Student: I'd like to understand how a nanobody might be improved against a TerB family tellurite resistance protein from Spirochaetales, though the sequence I have may be just one domain of it. These are the two chains.
Target: MFETDDKKQLFANWLWNVANADNNIAQEEIQIINNIGLALGLKEVKYKEIKQVVIDDVEKAFLLRELFRLAISDKDFADAEKNIIAKFIKEFEIDKEIVTATEKWANSYLENEKQYYNVINNLLVS
Starting nanobody: QVQLQESGGGLVQPGGSLRLSCAASGTSIINDLLGWYRQAPGKERELVASINDQGFKIYAESVEGRFTISRDNVKNTLYLQMNSLKPEDTAMYYCRDFTGNSWGQGTQVTVSS
How does the starting design sit?

Tutor: First, a caution: the structures and the binding effects we discuss are all computed, and none has been measured. Residues are counted straight along each chain, so the nanobody numbers won't match the usual antibody schemes.

In the model, the nanobody lies across target helices and the loop that runs from Leu42 to Tyr47. The second CDR loop does most of the work. Its Phe56 reaches seven target residues: Asn34, Gly37, Leu38, Leu42, Lys43, Glu44 and Val45. Beside it, the backbone of Lys57 pairs with the backbone of the target's Lys43 and Val45. Binder Ile58 rests on the target's Trp16 and Ile33, binder Asn52 on Asn34, and binder Gln54 on Leu38. At one side, Leu33 from the first CDR loop meets the target's Ile30, and Phe98 from the third meets Gln27 and Ile30. Framework residues complete the contact: Leu47 against Trp16, and Glu61 and Glu64 against Tyr47.

Student: The first candidate changes aspartate 32 to serine, in the first CDR loop. The aspartate has no steady contact with the target. Is the binder predicted to be improved by this mutation?

Tutor: It appears not; predicted binding stays about the same, so the working design is still the starting one. Ser32 makes no steady contact either, but the whole modelled pose shifts. Binder Leu33 trades the target's Ile30 for Ile33, and binder Tyr37 gains a hydrogen bond to Asn20 and a contact with Asn23. Meanwhile Gln54 loses Leu38 and Phe56 loses Asn34. Perhaps these gains and losses roughly cancel.

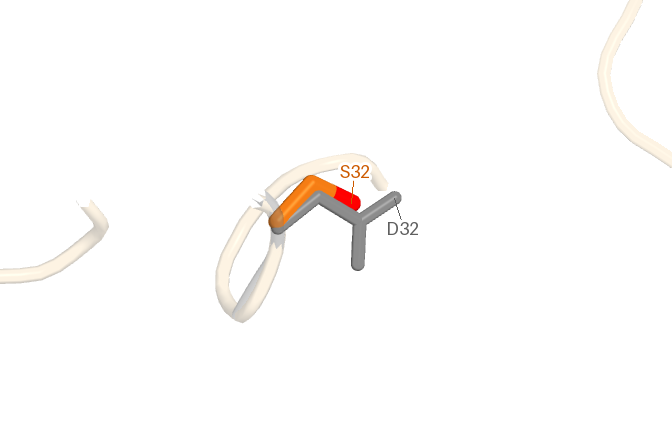
Close-up of aspartate 32 to serine, with the old side chain in gray, the new one in orange and no target residue close enough to be drawn. These views use one predicted model apiece and draw its polar contacts as dashes; a bond that most other predictions lack is treated as absent in the text.

Student: Next is isoleucine 58 to threonine, at the end of the second CDR loop. The isoleucine lies against the target's Trp16 and Ile33. Is tighter or looser binding predicted?

Tutor: Tighter, and by a large margin, so threonine 58 is carried forward into the working design. Thr58 keeps the contact with Trp16 and gives up the one with Ile33. A lost contact doesn't explain a gain. Threonine is smaller and more polar than isoleucine, which may suit this spot better, but that is only an inference.

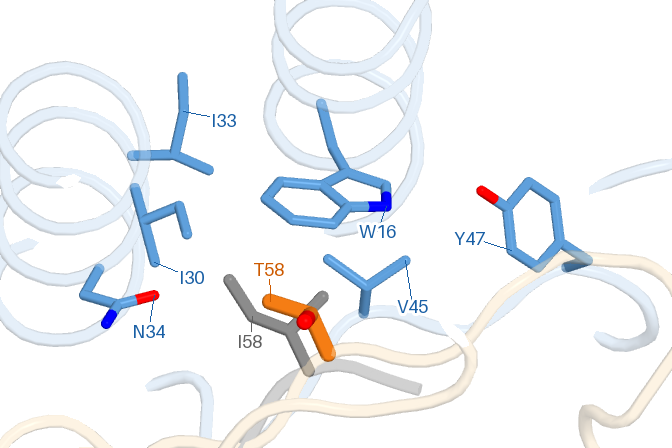
Close-up of isoleucine 58 to threonine, with the target's Trp16, Ile30, Ile33, Asn34, Val45 and Tyr47.

Student: Now lysine 57 to valine, right beside it. The lysine's backbone bonds to the backbone of the target's Lys43 and Val45. Is this variant predicted to outperform the working design at binding?

Tutor: No, it is predicted to underperform, and the working design keeps its lysine. Val57 holds the backbone bond to Lys43 but not the one to Val45, and its side chain now rests on the target's Glu44. The missing backbone bond is a likely part of the cost.

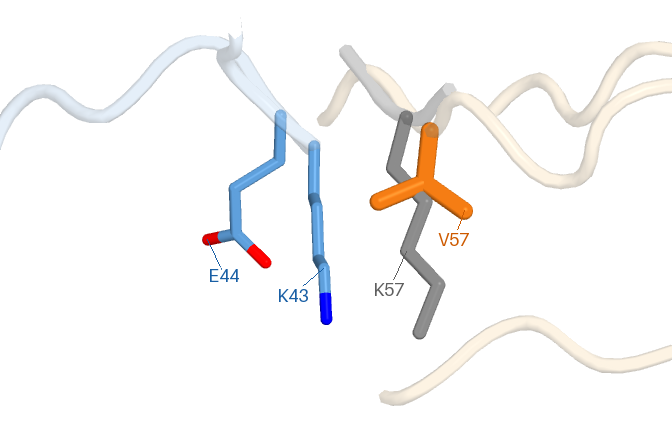
Close-up of lysine 57 to valine, with the target's Lys43 and Glu44.

Student: The next candidate takes phenylalanine 56 to leucine. That is the second-loop residue touching seven target residues, from Asn34 to Val45. What's the predicted effect on binding?

Tutor: Negative, and strongly so; phenylalanine stays. The model can't place this variant with confidence, so its contacts can't be read. Leucine is also greasy, but it is smaller and has no aromatic ring, so it probably fills the site less well.

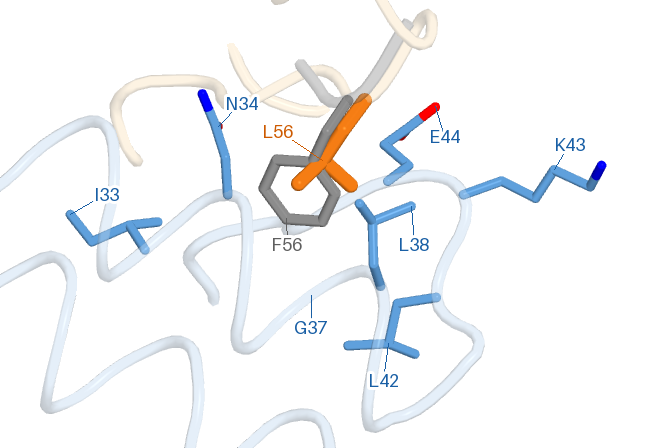
Close-up of phenylalanine 56 to leucine, with the target's Ile33, Asn34, Gly37, Leu38, Leu42, Lys43 and Glu44.

Student: What about glutamine 54 to asparagine, also in the second loop? The glutamine lies against the target's Leu38. Is the binder predicted to be improved?

Tutor: It appears not; predicted binding worsens greatly, and the working design is unchanged. Yet Asn54 still touches Leu38, so the contact list doesn't account for the drop. Asparagine has the same polar group on a shorter side chain, and that lost length may matter.

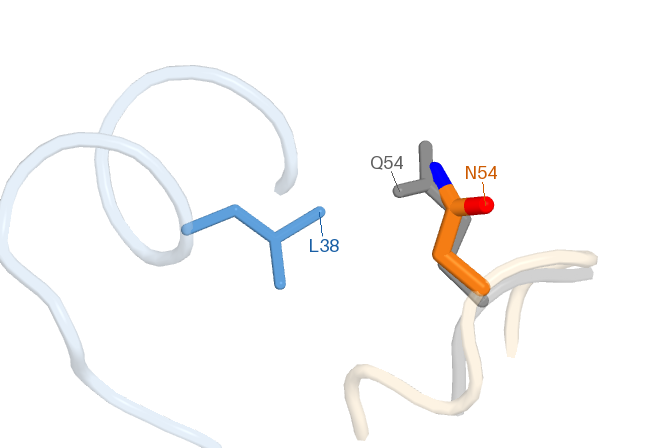
Close-up of glutamine 54 to asparagine, with the target's Leu38.

Student: Moving to the third CDR loop, this candidate changes phenylalanine 98 to serine. The phenylalanine sits on the target's Gln27 and Ile30. Tighter or looser, by prediction?

Tutor: Looser, by a wide margin, so Phe98 remains. Ser98 still reaches Gln27 but loses Ile30. A small polar side chain probably leaves that greasy isoleucine poorly covered.

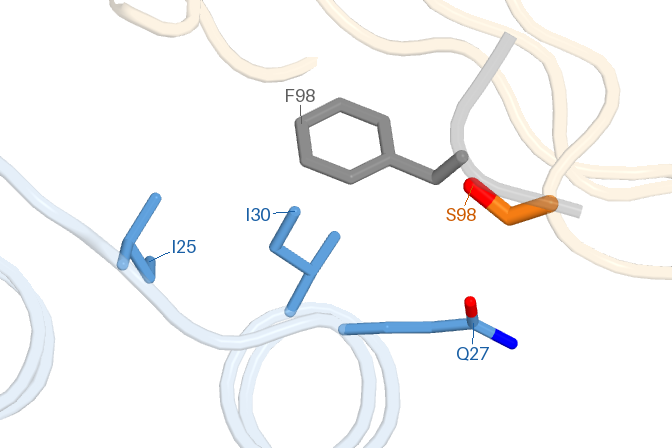
Close-up of phenylalanine 98 to serine, with the target's Ile25, Gln27 and Ile30.

Student: The same position again, now phenylalanine 98 to glutamine, so a longer side chain replaces the one on Gln27 and Ile30. Is it predicted to outperform the working design?

Tutor: No, it is predicted to underperform badly, and the phenylalanine stays once more. The modelled complex is too uncertain to say what Gln98 touches. Glutamine is bigger than serine but still polar, so polarity beside Ile30 may be the shared problem.

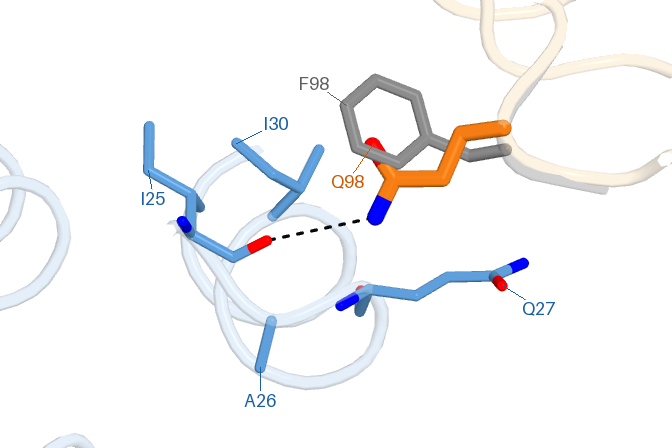
Close-up of phenylalanine 98 to glutamine, with the target's Ile25, Ala26, Gln27 and Ile30.

Student: Back in the first CDR loop, leucine 33 becomes tyrosine. The leucine rests on the target's Ile30. What's the predicted effect?

Tutor: Negative, and large. The working design keeps Leu33. No trustworthy placement emerges for the tyrosine variant, so there are no new contacts to compare. Tyrosine is much bulkier than leucine and carries a polar hydroxyl, and either could be unwelcome here.

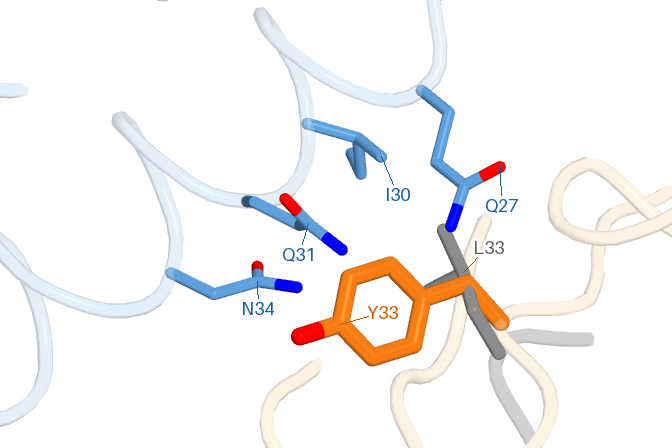
Close-up of leucine 33 to tyrosine, with the target's Gln27, Ile30, Gln31 and Asn34.

Student: Then there is leucine 33 to tryptophan, replacing the same contact with Ile30 by a larger aromatic side chain. Is the binder predicted to be improved by it?

Tutor: It appears not; predicted binding is far worse, and leucine holds its place. Again the model is unsure how the variant would sit. Tryptophan is mostly nonpolar, so the tyrosine's hydroxyl can't be the whole story, and size is the likelier common difficulty.

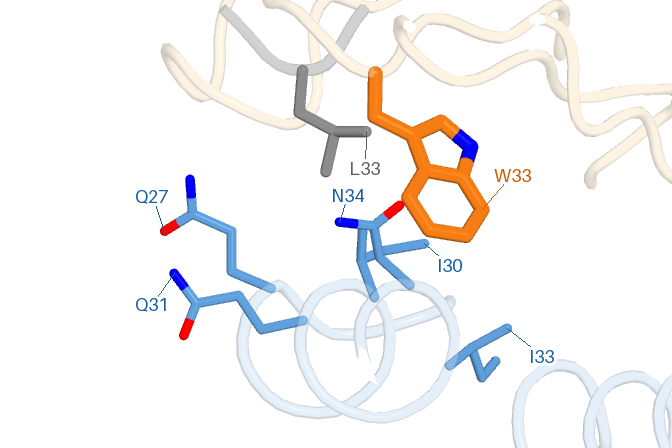
Close-up of leucine 33 to tryptophan, with the target's Gln27, Ile30, Gln31, Ile33 and Asn34.

Student: The next mutation is asparagine 52 to proline, in the second loop. In the working design, the asparagine makes only light contact with the target's Gln31, Asn34 and Leu38. Is tighter or looser binding predicted?

Tutor: Looser, and severely, so Asn52 stays. The prediction gives no dependable position for Pro52 against the target. Proline lacks asparagine's polar group, which may be missed near Gln31 and Asn34. Light contact, then, doesn't mean a position is free to change.

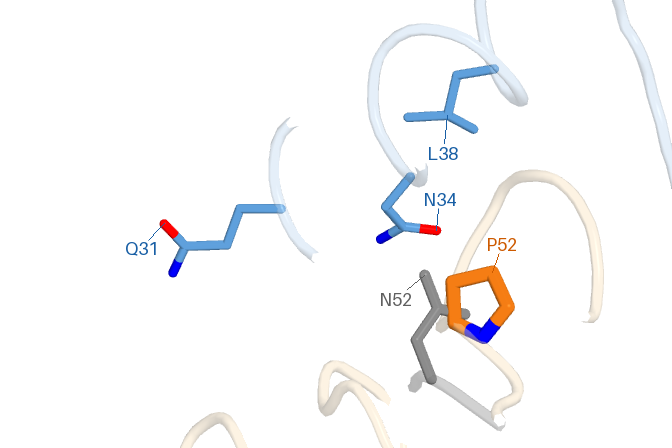
Close-up of asparagine 52 to proline, with the target's Gln31, Asn34 and Leu38.

Student: Phenylalanine 56 comes up again, this time to histidine. The old residue still has its seven target neighbors, including Leu38 and Leu42. Is the variant predicted to outperform the working design?

Tutor: No, it is predicted to fall far short, and Phe56 is retained. The variant's pose is unreliable, so I can't name new contacts. Histidine does have an aromatic ring, but a polar one, which probably suits the leucines poorly. With the leucine result, this suggests that neither greasiness nor a ring is enough alone.

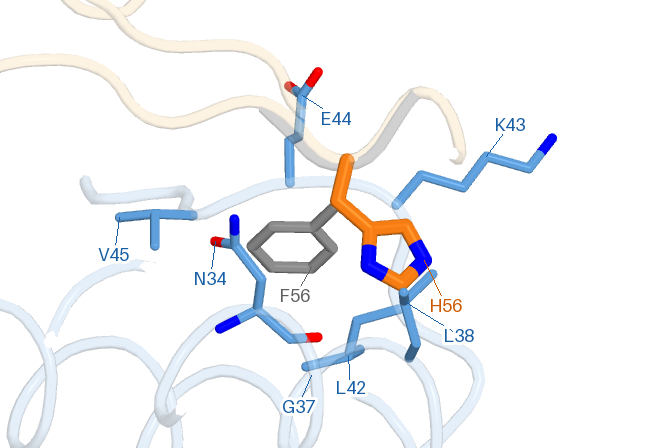
Close-up of phenylalanine 56 to histidine, laid onto the earlier design's pose, with the target's Asn34, Gly37, Leu38, Leu42, Lys43, Glu44 and Val45.

Student: In the third loop, this candidate turns threonine 99 into histidine. The threonine just grazes the target's Gln27. What's the predicted effect on binding?

Tutor: Negative, though less drastic than many of the others; the threonine is kept. His99 has no steady contact with the target, so even the slight touch on Gln27 goes. Histidine's greater size may fit less easily there, but the contacts say little.

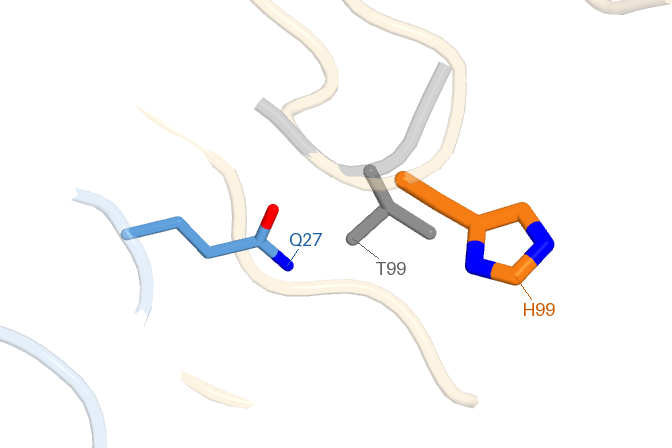
Close-up of threonine 99 to histidine, with the target's Gln27.

Student: One more at the busy second-loop position: phenylalanine 56 to glutamine, with the same seven target residues at stake. Is the binder predicted to be improved?

Tutor: It appears not; predicted binding worsens greatly, and the working design doesn't change. Here too, the model offers no reliable view of the new side chain. Glutamine is polar and has no ring, so it probably can't replace phenylalanine among Leu38, Leu42 and Val45.

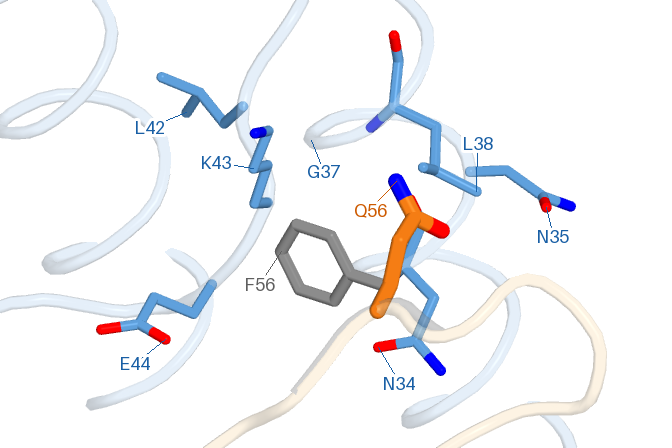
Close-up of phenylalanine 56 to glutamine, laid onto the earlier design's pose, with the target's Asn34, Asn35, Gly37, Leu38, Leu42, Lys43 and Glu44.

Student: Its neighbor is next, glycine 55 to glutamate. The glycine has only a faint contact with the target's Lys43. Tighter or looser, by prediction?

Tutor: Tighter, by a plain margin, so glutamate 55 joins threonine 58 in the working design. Glu55 also touches Lys43 only faintly, and no firm new bond appears. Its negative charge near a positive lysine may help, but the contacts alone don't prove it.

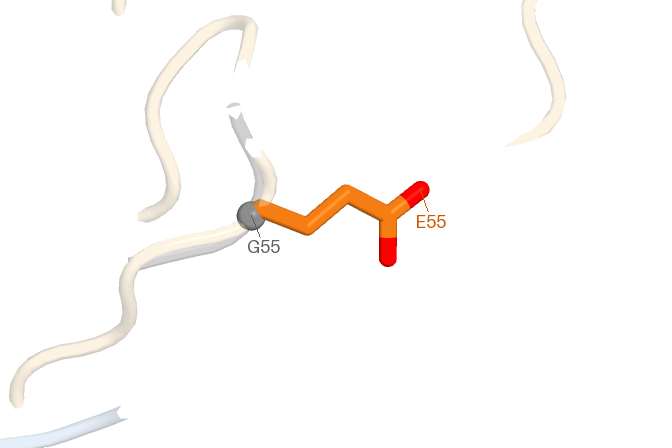
Close-up of glycine 55 to glutamate, with no target residue close enough to be drawn.

Student: Now threonine 58 to glutamate, at the position that was isoleucine at the start. The threonine rests on the target's Trp16. Is this variant predicted to outperform the working design?

Tutor: No, it is predicted to do far worse, and Thr58 stays. Glu58 keeps Trp16 and adds Val45, but binder Glu64 loses its hydrogen bond to the backbone of the target's Tyr47 and ends up near Glu44, which has the same charge. That repulsion, with the lost bond, plausibly outweighs the added contact.

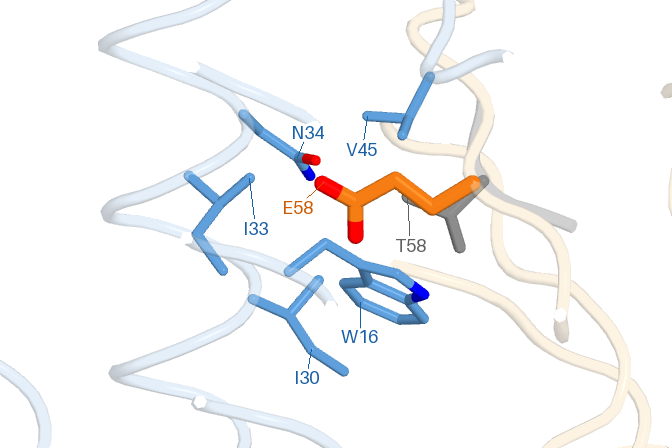
Close-up of threonine 58 to glutamate, with the target's Trp16, Ile30, Ile33, Asn34 and Val45.

Student: Lysine 57 returns, this time to glycine. Its backbone still pairs with the target's Lys43 and Val45. What's the predicted effect?

Tutor: Negative, and by much more than with valine. Lys57 remains. The variant can't be placed confidently, so whether the backbone bonds survive is unclear. Glycine has no side chain, which may leave this stretch less well held.

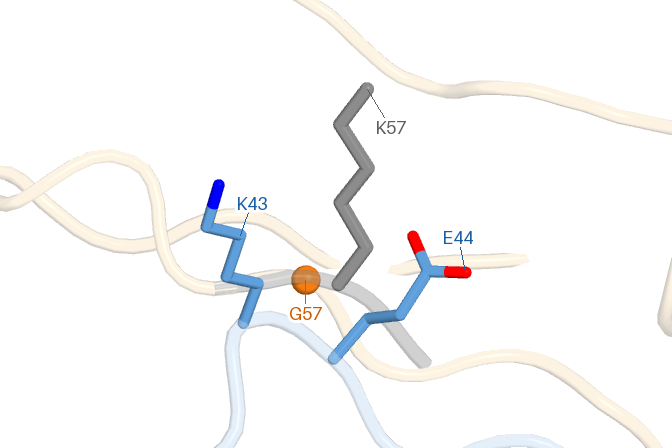
Close-up of lysine 57 to glycine, with the target's Lys43 and Glu44.

Student: At the third-loop position, phenylalanine 98 now becomes tryptophan, another large aromatic over Gln27 and Ile30. Is the binder predicted to be improved?

Tutor: It appears not; predicted binding is far worse, and phenylalanine stays. Trp98 still touches both Gln27 and Ile30, so the contacts don't explain the loss. Tryptophan's extra bulk may be hard to fit, but that is a guess.

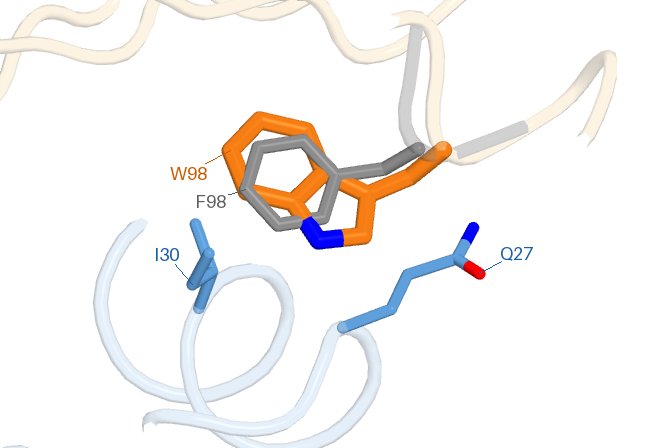
Close-up of phenylalanine 98 to tryptophan, with the target's Gln27 and Ile30.

Student: And leucine 33 to asparagine? In the current working design, the leucine touches the target's Gln27 as well as Ile30. Is tighter or looser binding predicted?

Tutor: Looser, by a large margin, so the leucine is kept. Asn33 does form a hydrogen bond to Gln27 and still touches Ile30, while binder Arg96 gains a hydrogen bond to the backbone of the target's Ile25. Even so, the new bonds don't make up for the change. A polar side chain against Ile30 is probably a poor trade for leucine.

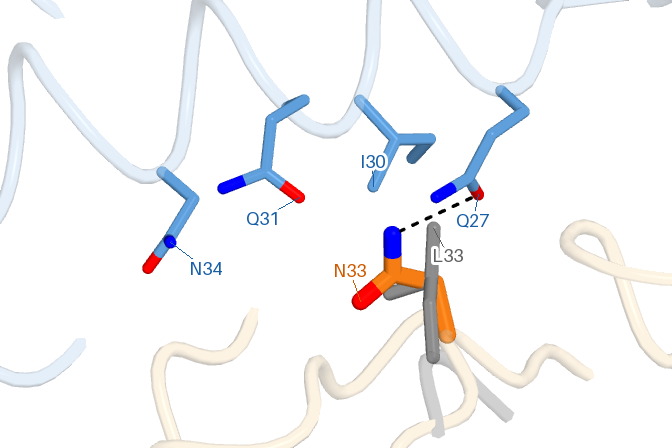
Close-up of leucine 33 to asparagine, with the target's Gln27, Ile30, Gln31 and Asn34.

Student: So which design ends up best overall?

Tutor: The working design with isoleucine 58 to threonine and glycine 55 to glutamate. It is predicted to bind far better than the start, and its modelled interface is held with moderate confidence.
Final nanobody: QVQLQESGGGLVQPGGSLRLSCAASGTSIINDLLGWYRQAPGKERELVASINDQEFKTYAESVEGRFTISRDNVKNTLYLQMNSLKPEDTAMYYCRDFTGNSWGQGTQVTVSS

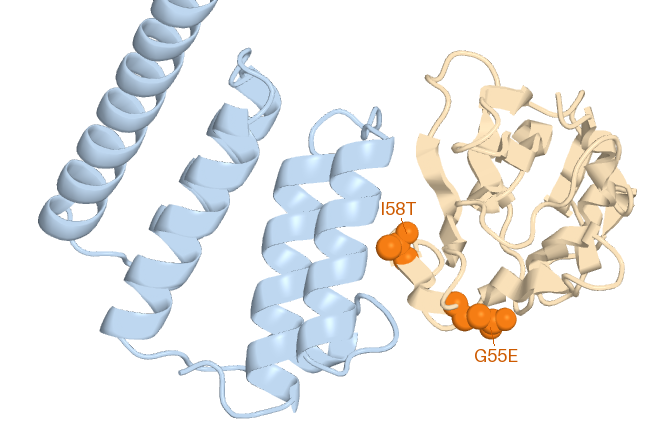
The whole final complex, with the target in pale blue, the binder in pale orange and the side chains that differ from the start as orange spheres.

Student: What does this target want from a binder, then?

Tutor: The predictions favor a large, nonpolar aromatic at position 56, set among the target's Asn34, Leu38, Leu42 and Val45. Phenylalanine fits, while leucine, histidine and glutamine all fall far behind. Position 98 also favors phenylalanine, over Gln27 and Ile30; small or polar replacements fail there, and so does the bulkier tryptophan. Position 33 wants a mid-sized, greasy leucine against Ile30, neither a big aromatic nor a polar asparagine.

Position 57 matters for its backbone pairing with Lys43 and Val45, and lysine is preferred to valine or, especially, glycine. At 58, a small, partly polar threonine on Trp16 beats both isoleucine and charged glutamate. Charge depends on place: glutamate is favored at 55, near Lys43, but not at 58, where the modelled change leaves Glu64 close to the target's Glu44.

Asn52, Gln54 and Thr99 are best left alone on this evidence, though only one replacement was tried at each. Position 32 seems tolerant of serine. Above all, avoid judging a mutation by its contacts alone: several variants here keep their contacts, or even gain some, and are still predicted to bind much worse.